Editing a minibinder against a YdhG-like protein

The target was a YdhG-like domain-containing protein from Spirochaetota, possibly just one domain of it. Its site combined aromatic and aliphatic side chains with several lysines and arginines.

Target sequence: MATDKNFTDIDEYIAGCAPELRGRLVELRRFIQELVPEATEAINYRLPTFRLNGDLVYFAAFKNHTGFYPLPEAIETFKDELAGYTMGKGSIQFPHDQPLPFDLIAKLVRHRVAENLAKPAKRERRKPD

Starting minibinder, 63 residues: MILAEGKLDDDYHYEVLKMKDNPNLVAIIVYDKNGDIEKVQIMPNDGNTPEEYRKIVEELVKQ

Structure prediction before any mutation:
């Protein structure tokens, strides 16, 4: 479980995790980096964050699970494939005693990429009335 | 921006933040008594009152 609440980047976050979890988190980070090579990294809301035209997805290490945060619309879209996991409105719990479901993670991340790239949220201004 | 914050008994404290890039969402961060992060929840920004957020946090820490 990550114990320092003021991490500045994902390297620092992973180094602060229990040694037995670090490989799992490195694997997840690398998978997302390779899937979305144009994404950048940050720490937002105390979470390792990937960004592409805004925050894209988040992840975290907790005591008994990896938290993955593809946000509510992606979860709703893939809810039938996610039925075996504990979920919140914007979060999924991946138990540490099971492999990460990378095929499913890829679907969630790609959905988030499409959502972010469809948004005009980074435009300089809205049309004047 | 902090929409709510508080303590839950002597065991937890929490903050609820409006998400900058997704303002229709909030992040709820729950800290244990040592200041370590116990839970993070992301959910729709449904206009909950601070008391409603307190009840949400009470449920989160039971998980």
């Amino acid at each position: 479980m990550a114990t320092d609440k003021n991490f500045t980047d994902i390297d620092e976050y992973i180094a602060g995790c229990a040694p037995e979890l670090r490989g799992r988190l490195v694997e997840l980070r690398r998978f997302i980096q390779e899937l979305v090579p144009e994404a950048t990294e940050a720490i937002n809301y105390r979470l390792p964050t990937f960004r592409l035209n805004g925050d894209l997805v988040y992840f975290a290490a907790f005591k008994n699970h990896t938290g993955f945060y593809p946000l509510p619309e992606a979860i709703e879209t893939f809810k039938d494939e996610l039925a075996g996991y504990t979920m919140g409105k914007g979060s999924i719990q991946f138990p540490h005693d099971q492999p990460l479901p990378f095929d499913l993670i890829a679907k969630l991340v790609r959905h988030r990429v499409a959502e972010n790239l469809a948004k005009p949220a980074k435009r300089e201004r809205r049309k004047p009335d | 921006m902090i929409l709510a914050e508080g303590k839950l008994d002597d065991d937890y404290h929490y903050e609820v933040l409006k998400m900058k890039d997704n303002p229709n969402l909030v992040a709820i961060i729950v800290y244990d008594k040592n200041g370590d992060i116990e839970k993070v929840q992301i959910m729709p920004n449904d206009g909950n009152t601070p008391e409603e957020y307190r009840k949400i946090v009470e449920e989160l820490v039971k998980q």

At the start, the binder's L17, M19, A27 and I29 gathered around target Y45. Its fourth strand, carrying V40 and I42, lay against target L47, Y58, Y69 and L71, and its D21 formed salt bridges with target R51 and K122. All structures and binding outcomes here were predicted by computer, not measured. Each design was built on the working design, the best so far, and its edits were kept only where stated.

The first design combined K20P, I37L and G47K, all in loops. K20 had hydrogen-bonded through its backbone to target Y45, I37 had touched target K5 and R46, and G47 had no lasting contact. The predicted grip was looser than before. L37 shifted to target F62, and P20 lost the hydrogen bond, a plausible cost of proline's missing amide hydrogen.

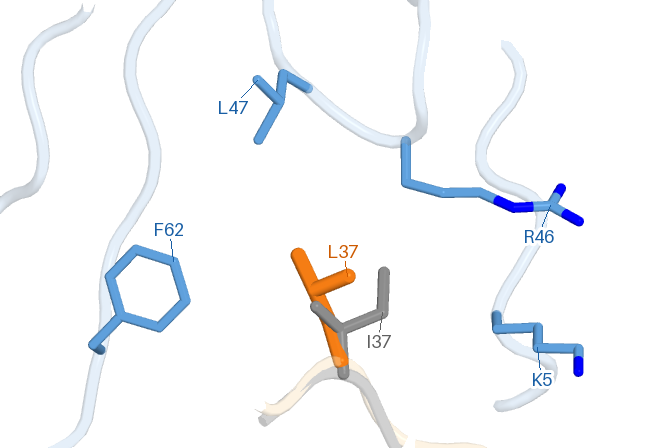
I37L, with the old side chain gray, the new one orange, and target K5, R46, L47 and F62 blue. Throughout, dashed lines are the polar contacts of just the one model drawn; the discussion ignores those that don't recur across predictions.

Next came N22F and D46K in loops and Q41D in the fourth strand. N22 had hydrogen-bonded to target K119 and Q41 to target S91, while D46 had no steady partner. This binder was predicted to outperform the starting one and became the working design. F22 rested against target D55, L71 and R112, and D41 hydrogen-bonded to the target backbone from K89 to S91. Either the ring's broad packing or the carboxylate's fit to that loop could have helped.

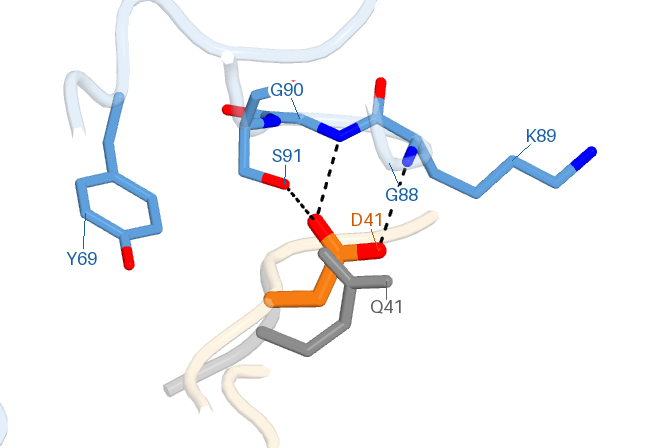
Q41D with target Y69, G88, K89, G90 and S91.

K20D, F22L and D41I revisited those two positions and the residue bonded to target Y45. Modelled binding weakened. D20 kept its backbone bond, but L22 reached only target L71 and I41 lost contact, so the cost probably lay with one or both of these.

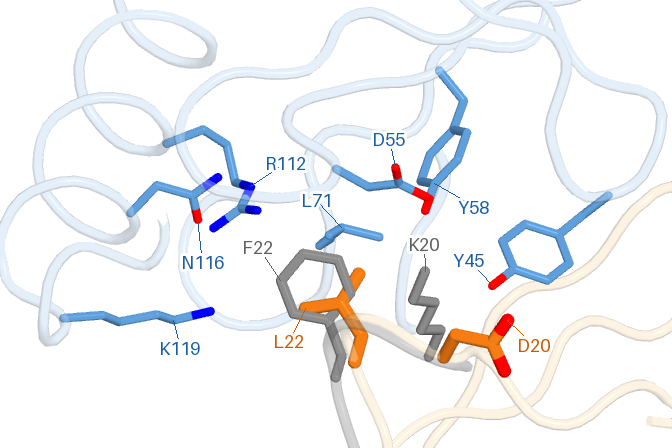
F22L and K20D with target Y45, D55, L71 and R112.

I29Y, Y31D and I42W altered the third and fourth strands. I29 had touched target Y45 and R46, Y31 target R46, and I42 target Y58, Y69 and L71. Predicted affinity fell sharply. Yet Y29 hydrogen-bonded to target Y45, D31 paired with target R46, and W42 added target P72. The contacts did not explain so large a drop, though the bigger rings may have crowded the interface.

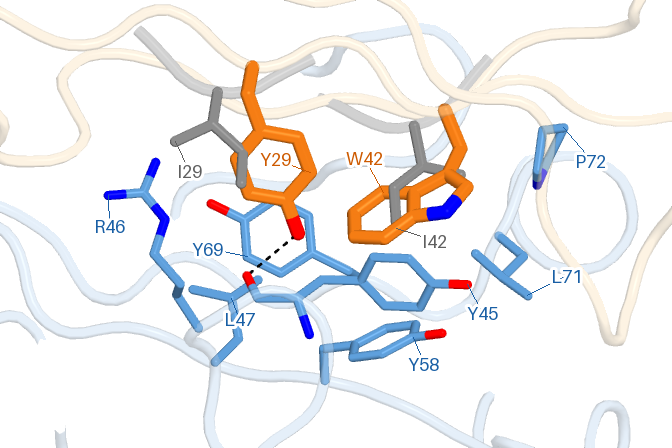
I42W and I29Y with target Y45, R46, Y58, Y69 and L71.

The loop edits M19L, F22D and G35N followed. M19 had spanned target Y45 and Y58, F22 had covered target L71 and R112, and G35 had grazed target D4 and K5. According to the model, binding decreased. L19 no longer reached target Y58, and D22 traded packing for a salt bridge to target K119, which apparently did not repay the lost surface.

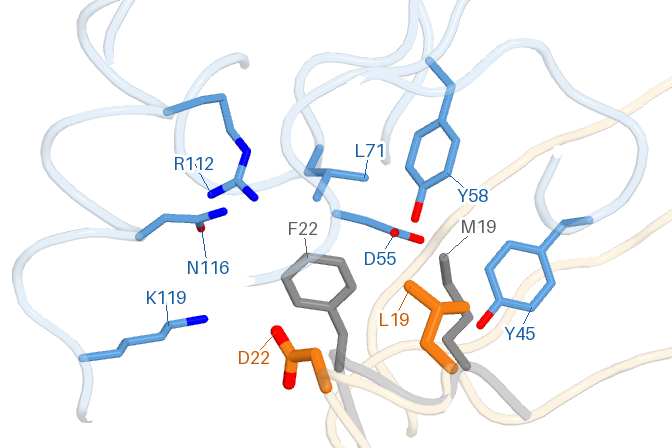
F22D and M19L with target Y45, Y58, L71, R112 and K119.

M19I, I29V and V40G changed two neighbours of target Y45 and the valine seated on target L47 and Y69. The computed interaction suffered badly. I19 missed target Y58, while V29 and G40 only brushed the target. Lost hydrophobic packing was the likely cause, and glycine may also have loosened the strand.

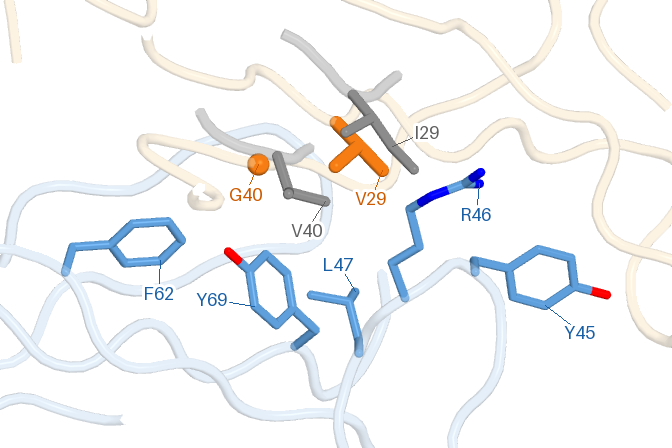
V40G and I29V with target Y45, L47, F62 and Y69.

Another design made the strand edits E15W, K39N and D41Y. E15 had skimmed target R46, K39 had skimmed target F62 and Q93, and D41 had held the target's G88 to S91 loop. The expected grip was about as tight as before. W15 and N39 stayed peripheral and Y41 lost contact, suggesting that the aspartate's hydrogen bonds were dispensable unless other changes compensated.

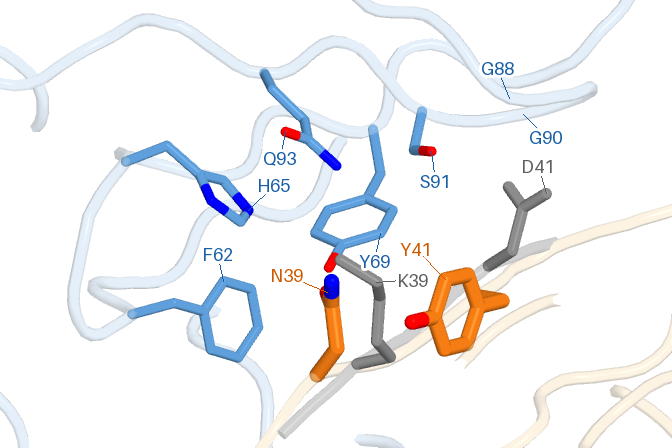
D41Y and K39N with target F62, G88, G90, S91 and Q93.

L25F, I37A and V40I resized three hydrophobic residues. L25 had lain on target L71 and P72, I37 on target R46 and F62, and V40 on target L47 and Y69. In the prediction, this binder underperformed the working design. I40 added target F62, but F25 lost target L71 and A37 kept little contact, losses that may have outweighed the addition.

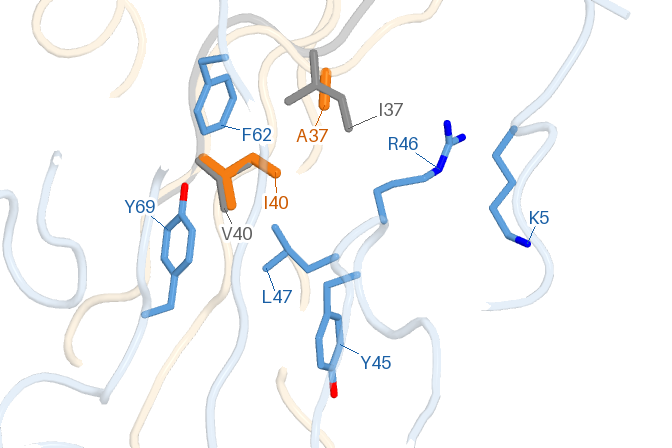
V40I and I37A with target R46, L47, F62 and Y69.

L17I, L25I and V40T involved the leucines on target Y45 and on target L71 and P72, plus the valine on target L47 and Y69. Predicted binding weakened. I17 retained its contact, I25 drew away, and T40 stayed packed but lost a backbone bond to target Y69. A poorer fit at position 25, or a hydroxyl in a hydrophobic spot, may have been responsible.

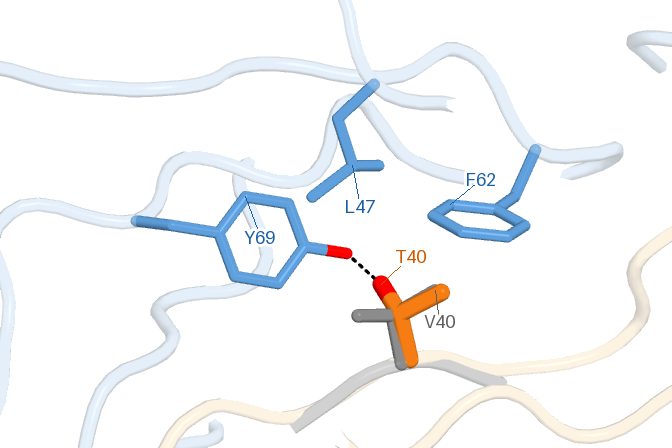
V40T with target L47, F62 and Y69.

K18E, A27G and I29K all bordered target Y45, which K18 had grazed and A27 and I29 had pressed against. Predicted affinity went down. E18 remained marginal, G27 lost contact, and K29 exchanged packing for a hydrogen bond to the backbone of target Y45. Uncovering that ring was the probable cost.

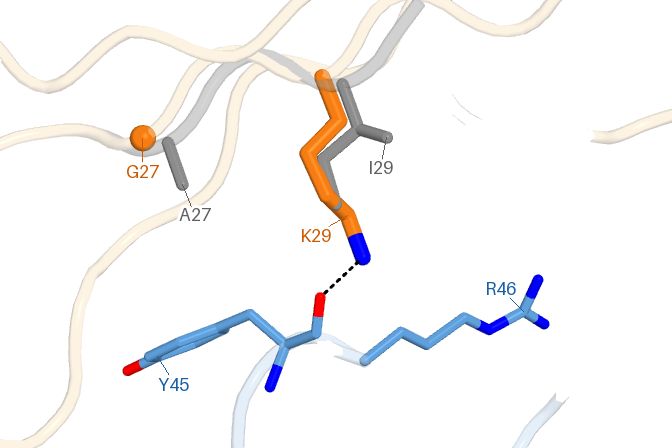
I29K and A27G with target Y45 and R46.

F22Q, Y31R and K39L replaced the ring on target D55, L71 and R112, the ring on target R46, and a lysine near target F62. The model indicated a large decrease in binding. Q22 and L39 made only glancing contact, and R31 paired with target D4 but sat close to target R46. Lost aromatic packing and repulsion between arginines both seemed likely to contribute.

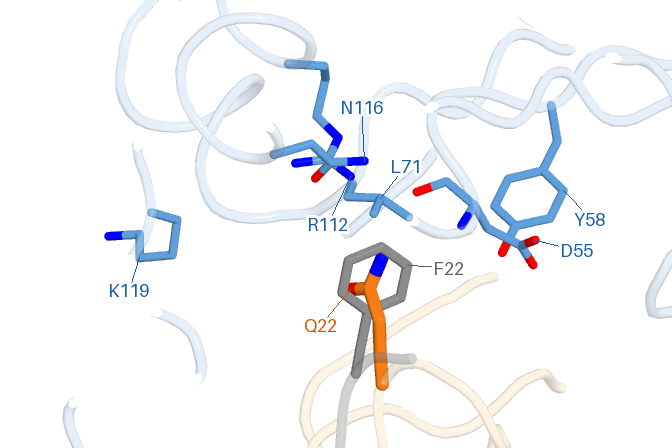
F22Q with target D55, L71 and R112.

K18Q, F22H and D41E changed residues that had, respectively, grazed target Y45, covered target L71 and R112, and bonded to the loop around target G90. The modelled interaction was essentially unaffected. H22 still lay on target L71 and hydrogen-bonded to target D55 and R112, while E41 kept most of the loop bonds. One flat ring could apparently stand in for another.

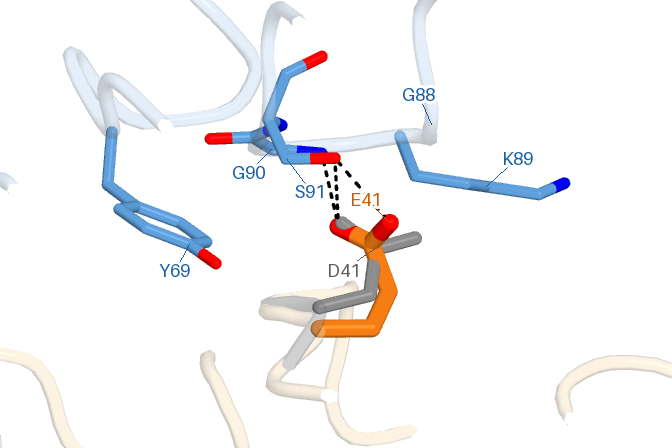
D41E with target G88, K89, G90 and S91.

Then came L25I, K39W and V40I. L25 had contacted target L71 and P72, K39 had hardly reached target F62, and V40 had sat on target L47 and Y69. The predicted grip was far looser. I25 and I40 kept those partners and W39 stayed peripheral, so their contacts explained little. Binder A27 did leave target Y45, hinting that the new shapes shifted the fit.

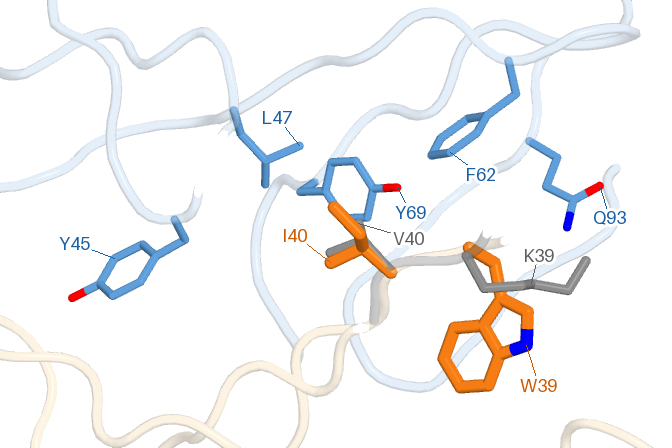
V40I and K39W with target L47, F62, Y69 and Q93.

M19G, D21N and I29Q replaced two side chains lying on target Y45 and the aspartate paired with target R51 and K122. This binder was predicted to fall short of the working design. G19 and N21 kept only faint contact, Q29 hydrogen-bonded to target Y45 and R46, and binder F22 left target L71 and R112. The binder's loop had probably lost its anchors.

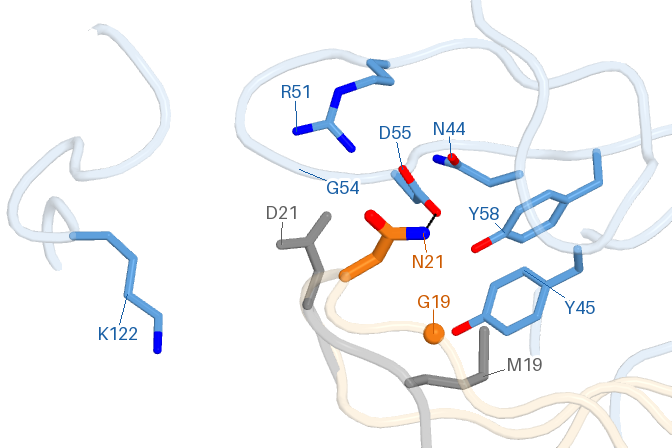
D21N and M19G with target Y45, R51, D55, Y58 and K122.

L17I, A27I and R54D changed two strand residues touching target Y45 and a helix residue with no steady contact. Computed binding improved, and this became the working design. Both isoleucines lay against target Y45, while binder D54 stayed clear. Fuller cover of the tyrosine by I27 was a reasonable explanation, although no design isolated that edit.

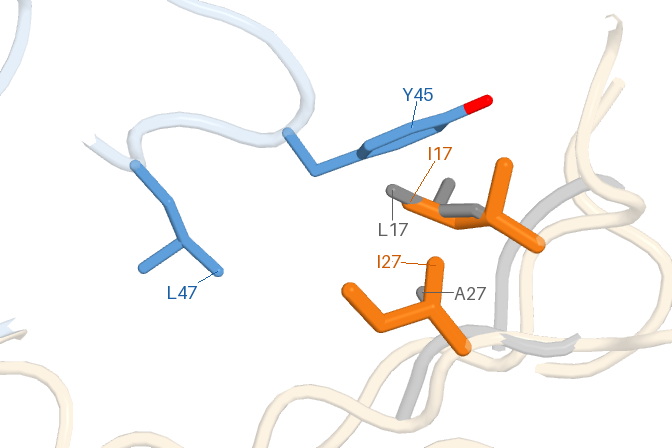
A27I and L17I with target Y45 and L47.

G35D, D36N and E38D lay at the rim. G35 had grazed target K5, D36 had formed a salt bridge with it, and E38 had skimmed target F62. Predicted affinity stayed about the same. The bridge disappeared and none of the new residues made firm contact, so that charge pair probably mattered little.

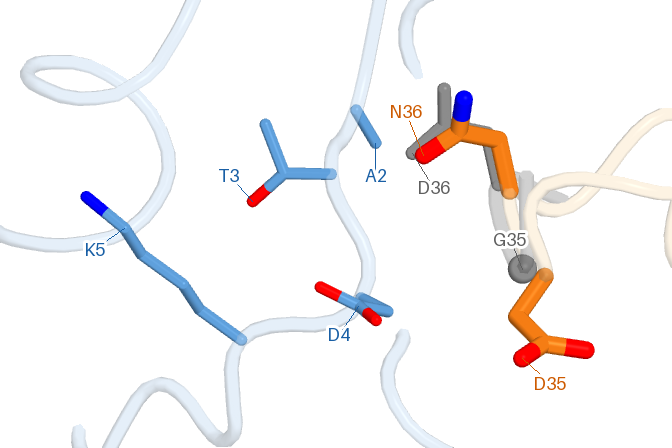
D36N and G35D with target A2, T3, D4 and K5.

M1G, I29T and G35D changed the binder's unengaged first residue, an isoleucine on target Y45, and the glycine near target K5. The model showed binding largely unchanged. D35 leaned on target K5, while T29 lost contact. With I27 now covering target Y45, position 29 may have mattered less.

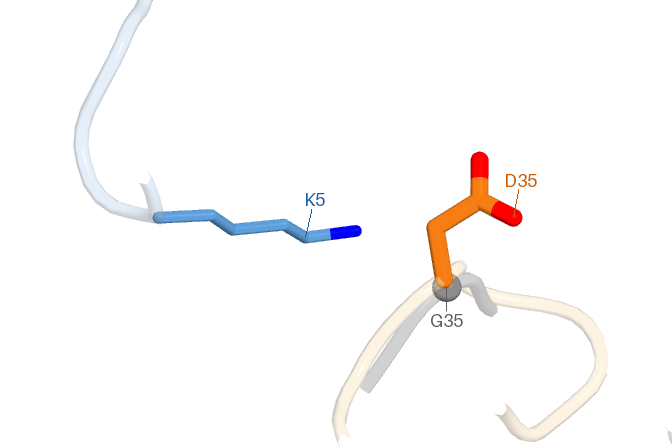
G35D with target K5.

The best design overall carried L17I, N22F, A27I, Q41D, D46K and R54D. It was predicted to bind better than the start, with a confidently modelled interface.

Final sequence: MILAEGKLDDDYHYEVIKMKDFPNLVIIIVYDKNGDIEKVDIMPNKGNTPEEYDKIVEELVKQ

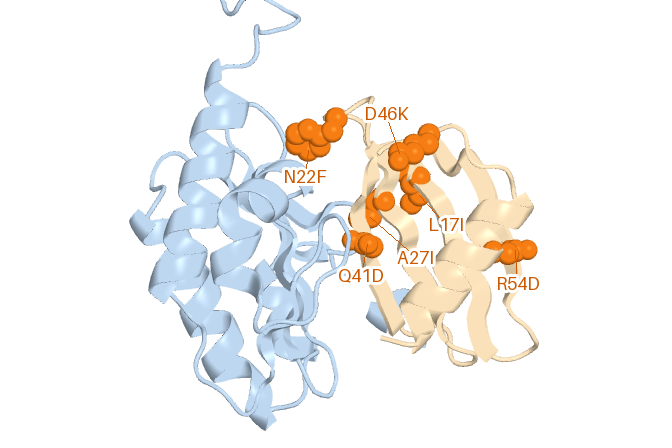
The final complex, with the target pale blue, the binder pale orange, and side chains that differ from the start as orange spheres.

Because edits always came in groups, the lessons for single positions remained inferences. The predictions favored hydrophobic cover for target Y45 from binder positions 17, 19, 27 and, less strictly, 29, with methionine at 19 also reaching target Y58. In the binder's loop they favored a backbone able to hydrogen-bond at 20, aspartate at 21 facing target R51, and a flat ring, phenylalanine or histidine, at 22 against target L71 and R112. Along the strands they favored leucine at 25, tyrosine at 31 on target R46, valine at 40 on target L47 and Y69, and isoleucine at 42 on target Y58 and L71.

Binder position 41 and the rim at 35, 36 and 38 appeared more tolerant. The predictions argued against glycine at packing positions, proline at 20, a non-aromatic residue at 22, a charge at 31, and extra bulk at 40 or 42. New salt bridges and hydrogen bonds generally did not rescue designs that had given up central packing.